# A minibinder at the surface of a BlaI/MecI/CopY regulator

The starting design is a helical minibinder of 85 residues against a BlaI/MecI/CopY family transcriptional regulator from an Omnitrophica bacterium. All structures and binding outcomes here are computed, not measured.

Target sequence: MSKVSNELTPAEIWLLNVLYELSEADIYSVLDRISHEREWKYTTVQTMIHHMCDKGYIVREKIGRRFMYKPTKPRSKMFETVLNKLFGLSLKHNPVPLVDYLMNIKKLNARDEQILRALLVEEE

Starting design: SDPAEAFLRFGERIVDYLAERKETEPISEDIALVATMAILLASRRNPEEARRLYERLRRIVGEETARRLTEKARFYALTFFFLSQ

Modelled complex:
Amino acid sequence: MSKVSNELTPAEIWLLNVLYELSEADIYSVLDRISHEREWKYTTVQTMIHHMCDKGYIVREKIGRRFMYKPTKPRSKMFETVLNKLFGLSLKHNPVPLVDYLMNIKKLNARDEQILRALLVEEE
Amino acid sequence: SDPAEAFLRFGERIVDYLAERKETEPISEDIALVATMAILLASRRNPEEARRLYERLRRIVGEETARRLTEKARFYALTFFFLSQ
């Protein structure tokens, strides 16, 4: 058994989430799905997916003349596996970056941001 | 201090906020999502406290919403860790 790292890079974790959304996809379907969020080329996505296959997170299946890719584990089991590794890398020590992150990806509106930031600094 | 405890306390404040307002305002699902993420991030170190807090949240937002938010929170929590490196 190889001792080479099986850890996913942050970009690979993001791409794995895309594959869970698609369930099963070829490279072109992945490119279409991510086109408004990333400017990655076909070869970039293909290389990343093949690395994830080598690491055991994705399985490749030939259907007709094309390859389809899908995660090797159910979403809940994959989440536990990846989260355990992420906690081993030590998170920042407070939840402020969580709100910053959600604002940066435009998931929170200004009202919700104000409420959440007030709750972050509120003392008992 | 323990990062999981900080996320647990933040989650508690959000759930308290939602509980206080559930009968006078529509619940913001995005605020509830942040509570769910905080609970998930706390759960590895504080599983019993996180479970109890999740049960409170579930009673506020309902079973179907809580299930949907948990699936979303898994996606966002993984991505959050990616960007916080």
């Amino acid at each position: 058994m190889s001792k080479v790292s099986n850890e996913l890079t942050p970009a690979e974790i993001w791409l794995l989430n895309v594959l869970y959304e698609l369930s099963e996809a070829d490279i072109y379907s992945v490119l279409d799905r991510i086109s408004h969020e990333r400017e990655w080329k076909y070869t970039t996505v293909q290389t990343m997916i093949h690395h994830m296959c080598d690491k055991g997170y994705i399985v490749r299946e030939k259907i007709g003349r094309r390859f389809m890719y899908k995660p090797t584990k159910p979403r809940s089991k994959m989440f536990e596996t990846v989260l355990n590794k992420l906690f081993g890398l030590s998170l920042k020590h407070n939840p402020v970056p969580l709100v910053d992150y959600l604002m940066n990806i435009k998931k929170l509106n200004a009202r919700d941001e104000q409420i959440l930031r007030a709750l972050l600094v509120e003392e008992e | 201090s323990d990062p999981a405890e900080a996320f647990l306390r933040f989650g508690e404040r959000i759930v308290d906020y939602l509980a206080e307002r559930k009968e006078t305002e529509p619940i913001s699902e995005d605020i509830a999502l942040v509570a769910t993420m905080a609970i998930l991030l706390a759960s590895r170190r504080n599983p019993e406290e996180a479970r109890r807090l999740y049960e409170r949240l579930r009673r506020i937002v309902g079973e179907e919403t809580a299930r949907r938010l948990t699936e979303k929170a898994r996606f966002y929590a993984l991505t959050f860790f990616f960007l916080s490196q």

Binder helices 1 and 2 cover a hydrophobic stretch of the target from Pro95 to Leu120, while helix 4 lies against target Phe79, Val82, Leu86 and Tyr101. At the edges, binder Glu25, Asp30 and Glu71 form salt bridges with target Arg111, Lys107 and Arg75, respectively. Each mutant is built on the baseline, the best design so far, and every substitution is in the binder.

## Helix 4 and its surroundings

The p.Arg74Tyr change leaves predicted affinity about the same. Arginine rests on target Phe79, and tyrosine also reaches target Arg75 and Ser76. The wider contact brings no evident benefit, so the baseline stays.

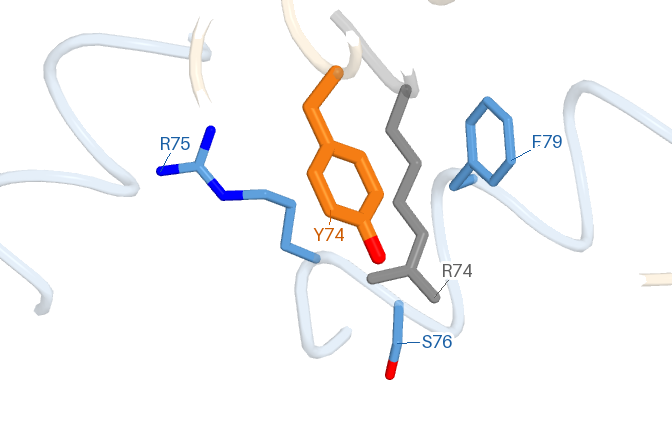
The p.Arg74Tyr site beside target Arg75, Ser76 and Phe79, with the old side chain gray, the new one orange and target residues blue. The close-ups each come from a single predicted structure, whose polar contacts are dashed; the text follows the consensus of the predictions, so the two can differ.

With p.Asp30Gly, p.Arg74Ser, p.Thr79Ile and p.Phe82Ala, the binder is expected to bind more readily. Ile79 meets target Ile13 and Trp14, where threonine lay against Tyr101. Ala82 contacts target Pro10, whereas phenylalanine had no stable partner, and Ser74 keeps target Phe79. Gly30 gives up the salt bridge to target Lys107 but removes a negative charge near target Asp112. Better nonpolar packing and less repulsion may both contribute. All four substitutions enter the baseline.

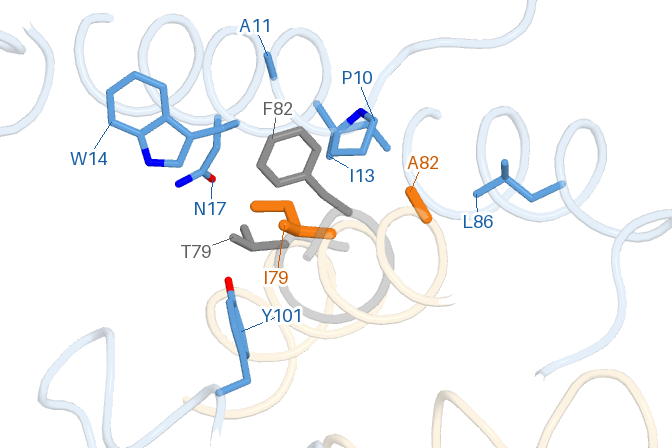
The p.Phe82Ala and p.Thr79Ile sites with target Pro10, Ile13, Trp14 and Tyr101.

## The hydrophobic face around target Leu98

The predicted affinity of the p.Phe7Leu, p.Ser28Trp, p.Ile31Leu and p.Met37Glu mutant sinks far below the baseline. It cannot be placed reliably on the target, so only the old contacts offer clues. Phe7 covers target Pro95 and Leu98, Ser28 hydrogen-bonds to target Asp112, and Ile31 touches target Ile115 and Leu116. Met37 sits against target Leu98 and Leu102, where a carboxylate could be costly to bury. None is kept.

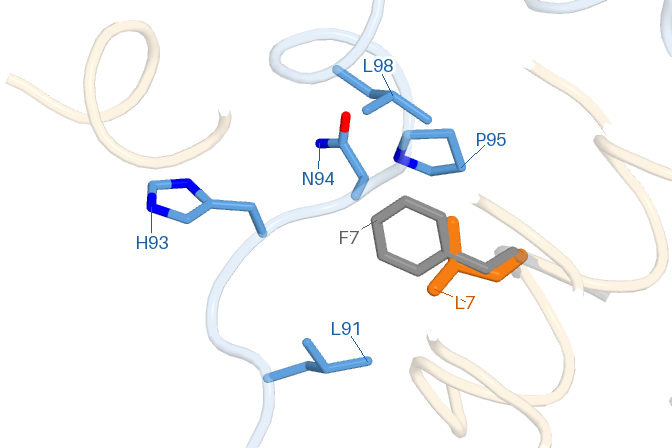
The p.Phe7Leu site near target Asn94, Pro95 and Leu98, with the mutant laid onto the earlier pose.

Together, p.Phe7Ile, p.Leu78Ile, p.Ile79Leu and p.Phe80Met sharply decrease predicted affinity, again without a trustworthy pose. In the baseline, Leu78 and Ile79 share target Ile13, while Phe7 and Phe80 share target Leu98. The replacements are all hydrophobic, suggesting that shape matters too, perhaps that of the aromatic rings. The baseline stands.

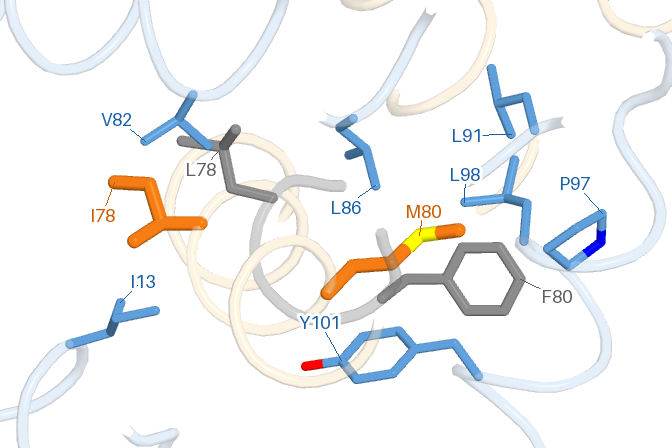
The p.Leu78Ile and p.Phe80Met sites with target Ile13, Val82, Pro97, Leu98 and Tyr101.

## The rim and the binder's termini

Carrying p.Ala6Leu, p.Ser84Gln and p.Gln85Val, the binder is predicted to bind less readily. Leu6 adds target Asn94 to alanine's contact with Pro95, but Gln84 only grazes target Lys92, where serine lay against His93. Val85 loses glutamine's packing on target Leu89 and hydrogen bonds with Ser90 and Lys92. That polar loss may contribute, and the mutant is dropped.

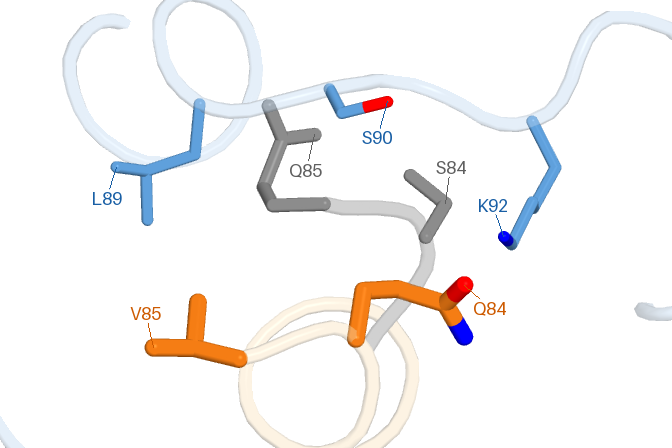
The p.Gln85Val and p.Ser84Gln sites near target Leu89, Ser90 and Lys92, with the old binder laid onto the new pose.

The p.Arg13His mutant's computed affinity probably stays level with the baseline. Histidine preserves arginine's hydrogen bond to the backbone of target Leu119, which may explain the tolerance. Arg13 remains.

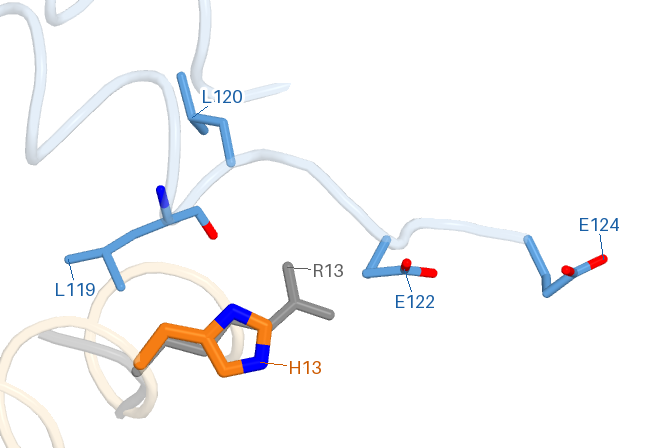
The p.Arg13His site beside target Leu119, Leu120 and Glu122.

## Around target Leu86 and Leu91

The p.Phe81Leu change increases predicted affinity. Phenylalanine contacts target Leu86 and Leu91, and leucine holds both while adding Leu89. A smaller, branched side chain seems to nest better among these leucines. Leu81 joins the baseline.

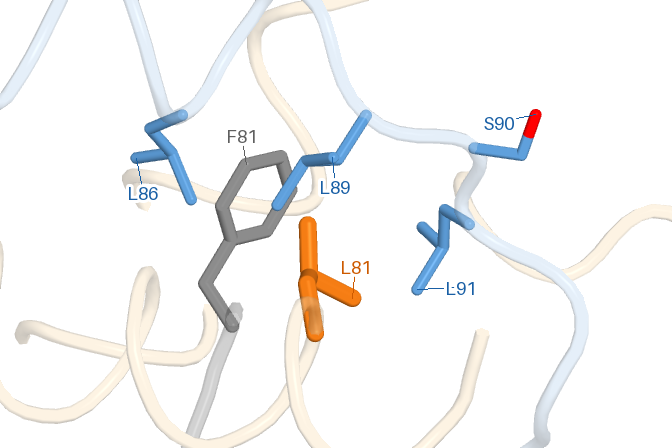
The p.Phe81Leu site among target Leu86, Leu89 and Leu91.

With p.Leu40Ile, the binder is expected to bind less readily. Leucine only brushes target Leu83 and Phe87, and isoleucine only brushes Leu86. Binder Arg44 even gains a hydrogen bond to the backbone of target Leu86, so the contacts do not explain the decline. Leu40 stays.

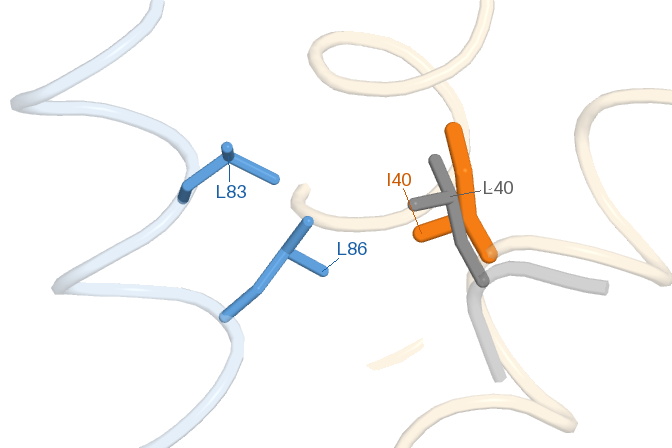
The p.Leu40Ile site near target Leu83 and Leu86.

The p.Pro3Lys mutant's modelled affinity falls below the baseline. Lysine keeps proline's contacts with target Leu91 and Lys92, adding His93 and a backbone hydrogen bond to Leu91. These gains leave the result unexplained, though proline's rigidity may help at the start of helix 1. Pro3 is retained.

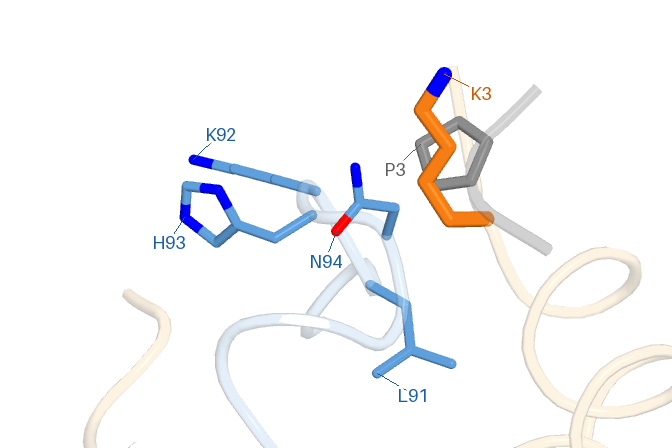
The p.Pro3Lys site along target Leu91, Lys92 and His93.

## The middle of helix 4

Combined, p.Leu40Ala, p.Phe75Met and p.Ala77Pro greatly decrease predicted affinity. The pose shifts, and none of the new residues keeps a stable target contact. Lost are Phe75's broad seat on the target, including Ile13, Asn17, Tyr20 and Val82, and Ala77's contact with target Leu86. Proline also lacks the amide hydrogen a helix needs, so distortion is plausible. The baseline is unchanged.

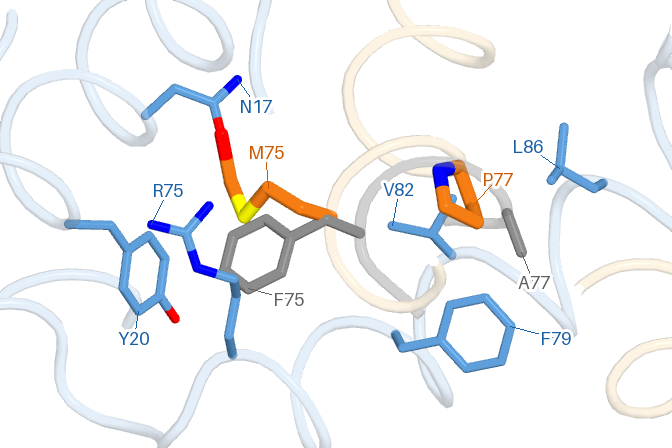
The p.Phe75Met and p.Ala77Pro sites near target Asn17, Tyr20, Val82 and Leu86, with the old binder laid onto the new pose.

Given p.Ile31Leu, p.Lys72Glu and p.Leu78Ala, the binder is predicted to bind more readily. Leu31 keeps isoleucine's target partners, Asp112, Ile115 and Leu116. Lys72 hardly reaches the target, whereas Glu72 forms a salt bridge with target Lys107. Ala78 retains target Ile13 and trades Val82, Lys85 and Leu86 for Leu83, while binder Phe75 and Ala77 gain contacts. Charge pairing and a closer fit are both possible causes. All three carry forward.

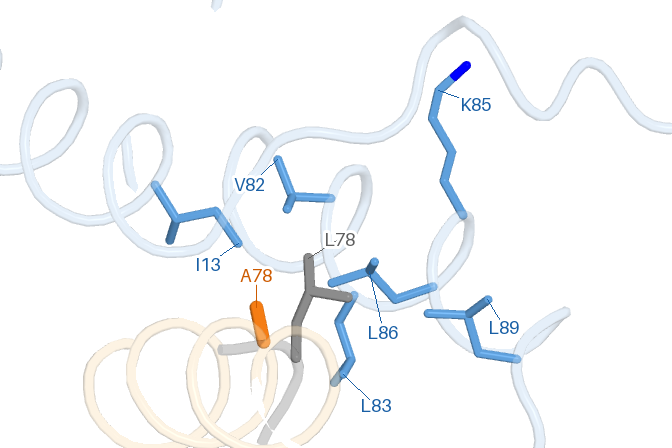
The p.Leu78Ala site with target Ile13, Val82, Leu83 and Leu86.

## The edges of the interface

The computed affinity of the p.Pro3Met, p.Arg13Asn, p.Gly30Tyr and p.Leu83Asp mutant drops far below the baseline. Asn13 keeps the hydrogen bond to target Leu119 but loses arginine's bonds to Glu122 and Glu123. Asp83 puts a charge where leucine lay against target Pro10 and Tyr101. Either could be costly. Met3 moves from target Leu91 to residues 92–94, and Tyr30, like glycine, scarcely engages the target. The mutant is set aside.

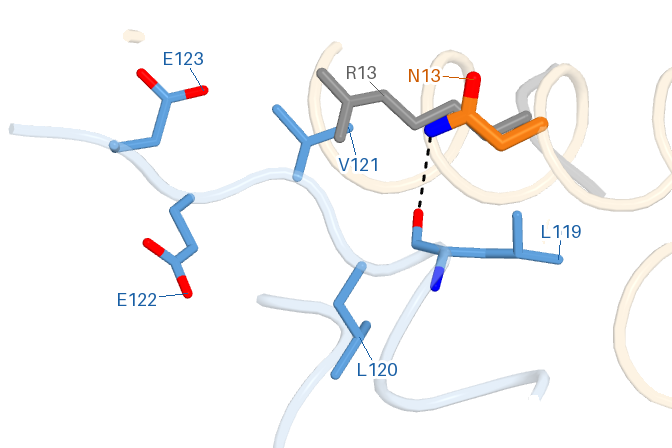
The p.Arg13Asn site beside target Leu119, Glu122 and Glu123.

The p.Arg44Val, p.Thr70Ser and p.Ser84Leu changes together greatly decrease predicted affinity. Val44 still touches target Phe87 but loses arginine's hydrogen bond to its backbone. Position 70 has no lasting target contact either way, and position 84 keeps target His93. Binder Glu71 also loses its salt bridge to target Arg75. These differences hardly explain so large a fall. The baseline holds.

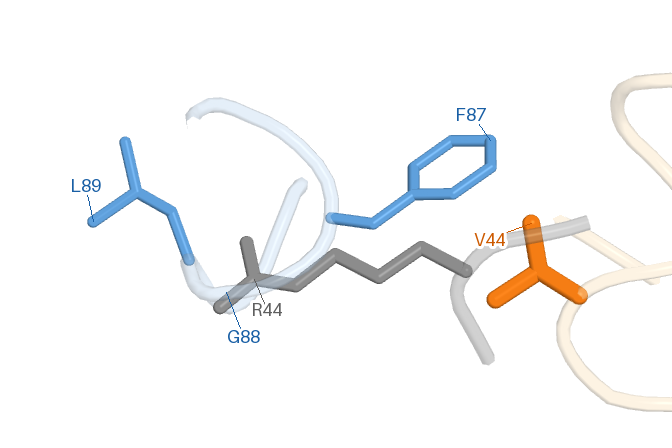
The p.Arg44Val site near target Phe87, Gly88 and Leu89.

With p.Glu25Phe, p.Glu71Gln and p.Ala78Pro, the binder is expected to bind less readily. The glutamates' salt bridges to target Arg111 and Arg75 vanish, and neither replacement finds a stable partner. Pro78 adds target Phe79 to alanine's contacts but may strain the helix, and binder Phe75 loses target Ile13 and Phe79. None is adopted.

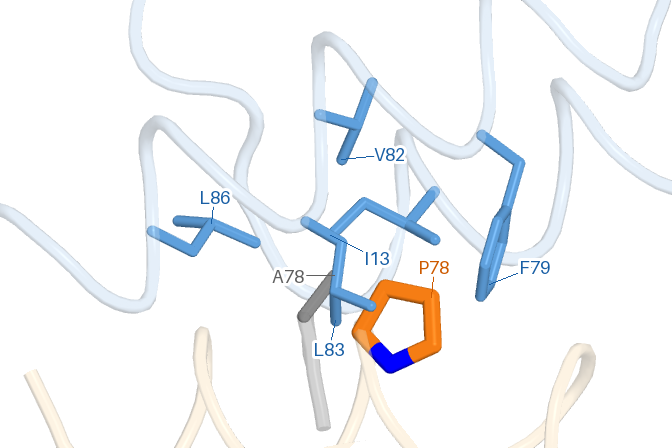
The p.Ala78Pro site with target Ile13, Phe79 and Leu83.

The p.Glu72Gln, p.Phe80Met, p.Ser84Thr and p.Gln85Glu mutant's predicted affinity sinks far below the baseline, and no dependable pose emerges. Gln72 removes the charge paired with target Lys107, and Met80 removes the ring against target Pro97, Leu98 and Tyr101. Ser84 and Gln85 sit at the rim, by target His93 and Leu89. This second placement failure involving p.Phe80Met casts suspicion on it without isolating it. The baseline stays.

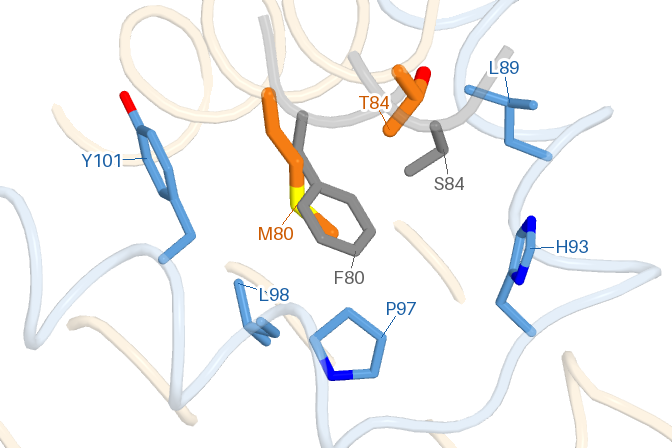
The p.Phe80Met and p.Ser84Thr sites with target His93, Pro97, Leu98 and Tyr101.

## Helix 2 between target Leu116 and Phe87

Together, p.Val34Ala, p.Arg44Val and p.Ser84Leu increase predicted affinity. Ala34 keeps target Leu116 but releases Leu108. Val44 trades arginine's hydrogen bond for packing on target Asn84 alongside Phe87, while Leu84 only skims target His93. Binder Pro3 and Phe7 now also reach target Phe87. Val44 and Leu84 fared badly alongside p.Thr70Ser, so their effect appears to depend on context, and the smaller Ala34 may let the helices settle differently. All three are kept.

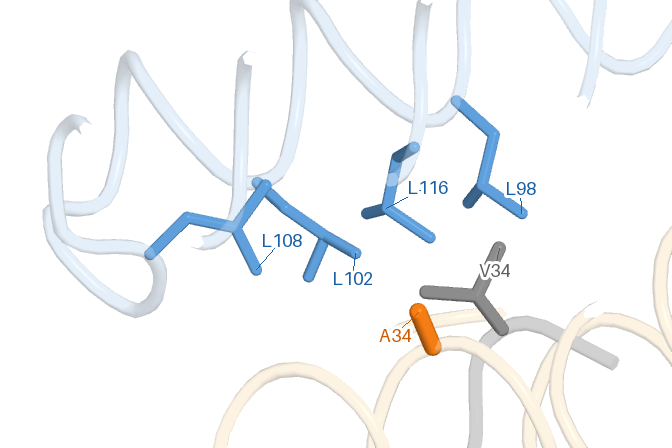
The p.Val34Ala site with target Leu102, Leu108 and Leu116.

## What the target wants

This last baseline is the best design overall, with a confidently modelled interface and predicted binding far better than the start's.

Final design: SDPAEAFLRFGERIVDYLAERKETEPISEGLALAATMAILLASVRNPEEARRLYERLRRIVGEETARRLTEEASFYAAIFLALLQ

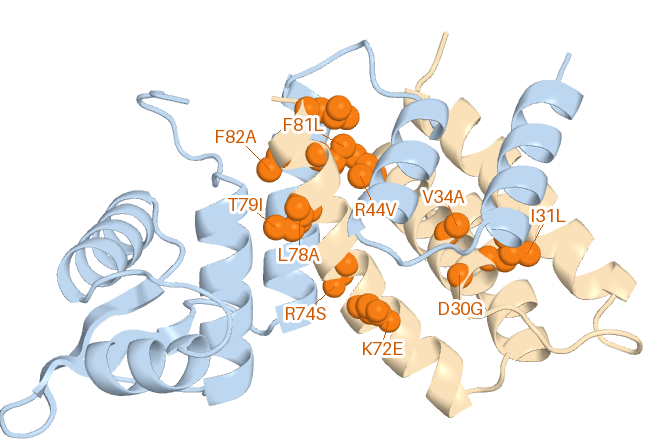
The whole final complex, with the target pale blue, the binder pale orange and side chains that differ from the start as orange spheres.

The predictions favor a broad hydrophobic interface. Binder Phe7, Phe10, Leu31, Met37 and Phe80 cover the target from Pro95 to Leu120, while Phe75 and Ile79 meet target Ile13 and Trp14. Leucine suits position 81, beside target Leu86, and is the only gain traced to a single substitution. Small residues at 30, 34, 74, 78 and 82 succeed in combinations, as does valine at 44 against target Phe87. At the edges, the favored design pairs Glu25 and Glu72 with target Arg111 and Lys107.

The predictions argue against lysine at 3 and isoleucine at 40. Less certainly, since these changes come only in groups, they discourage prolines within helix 4, acids at the nonpolar positions 37 and 83, and removing the rings at 7, 75 and 80. Added contacts alone do not ensure better predicted binding.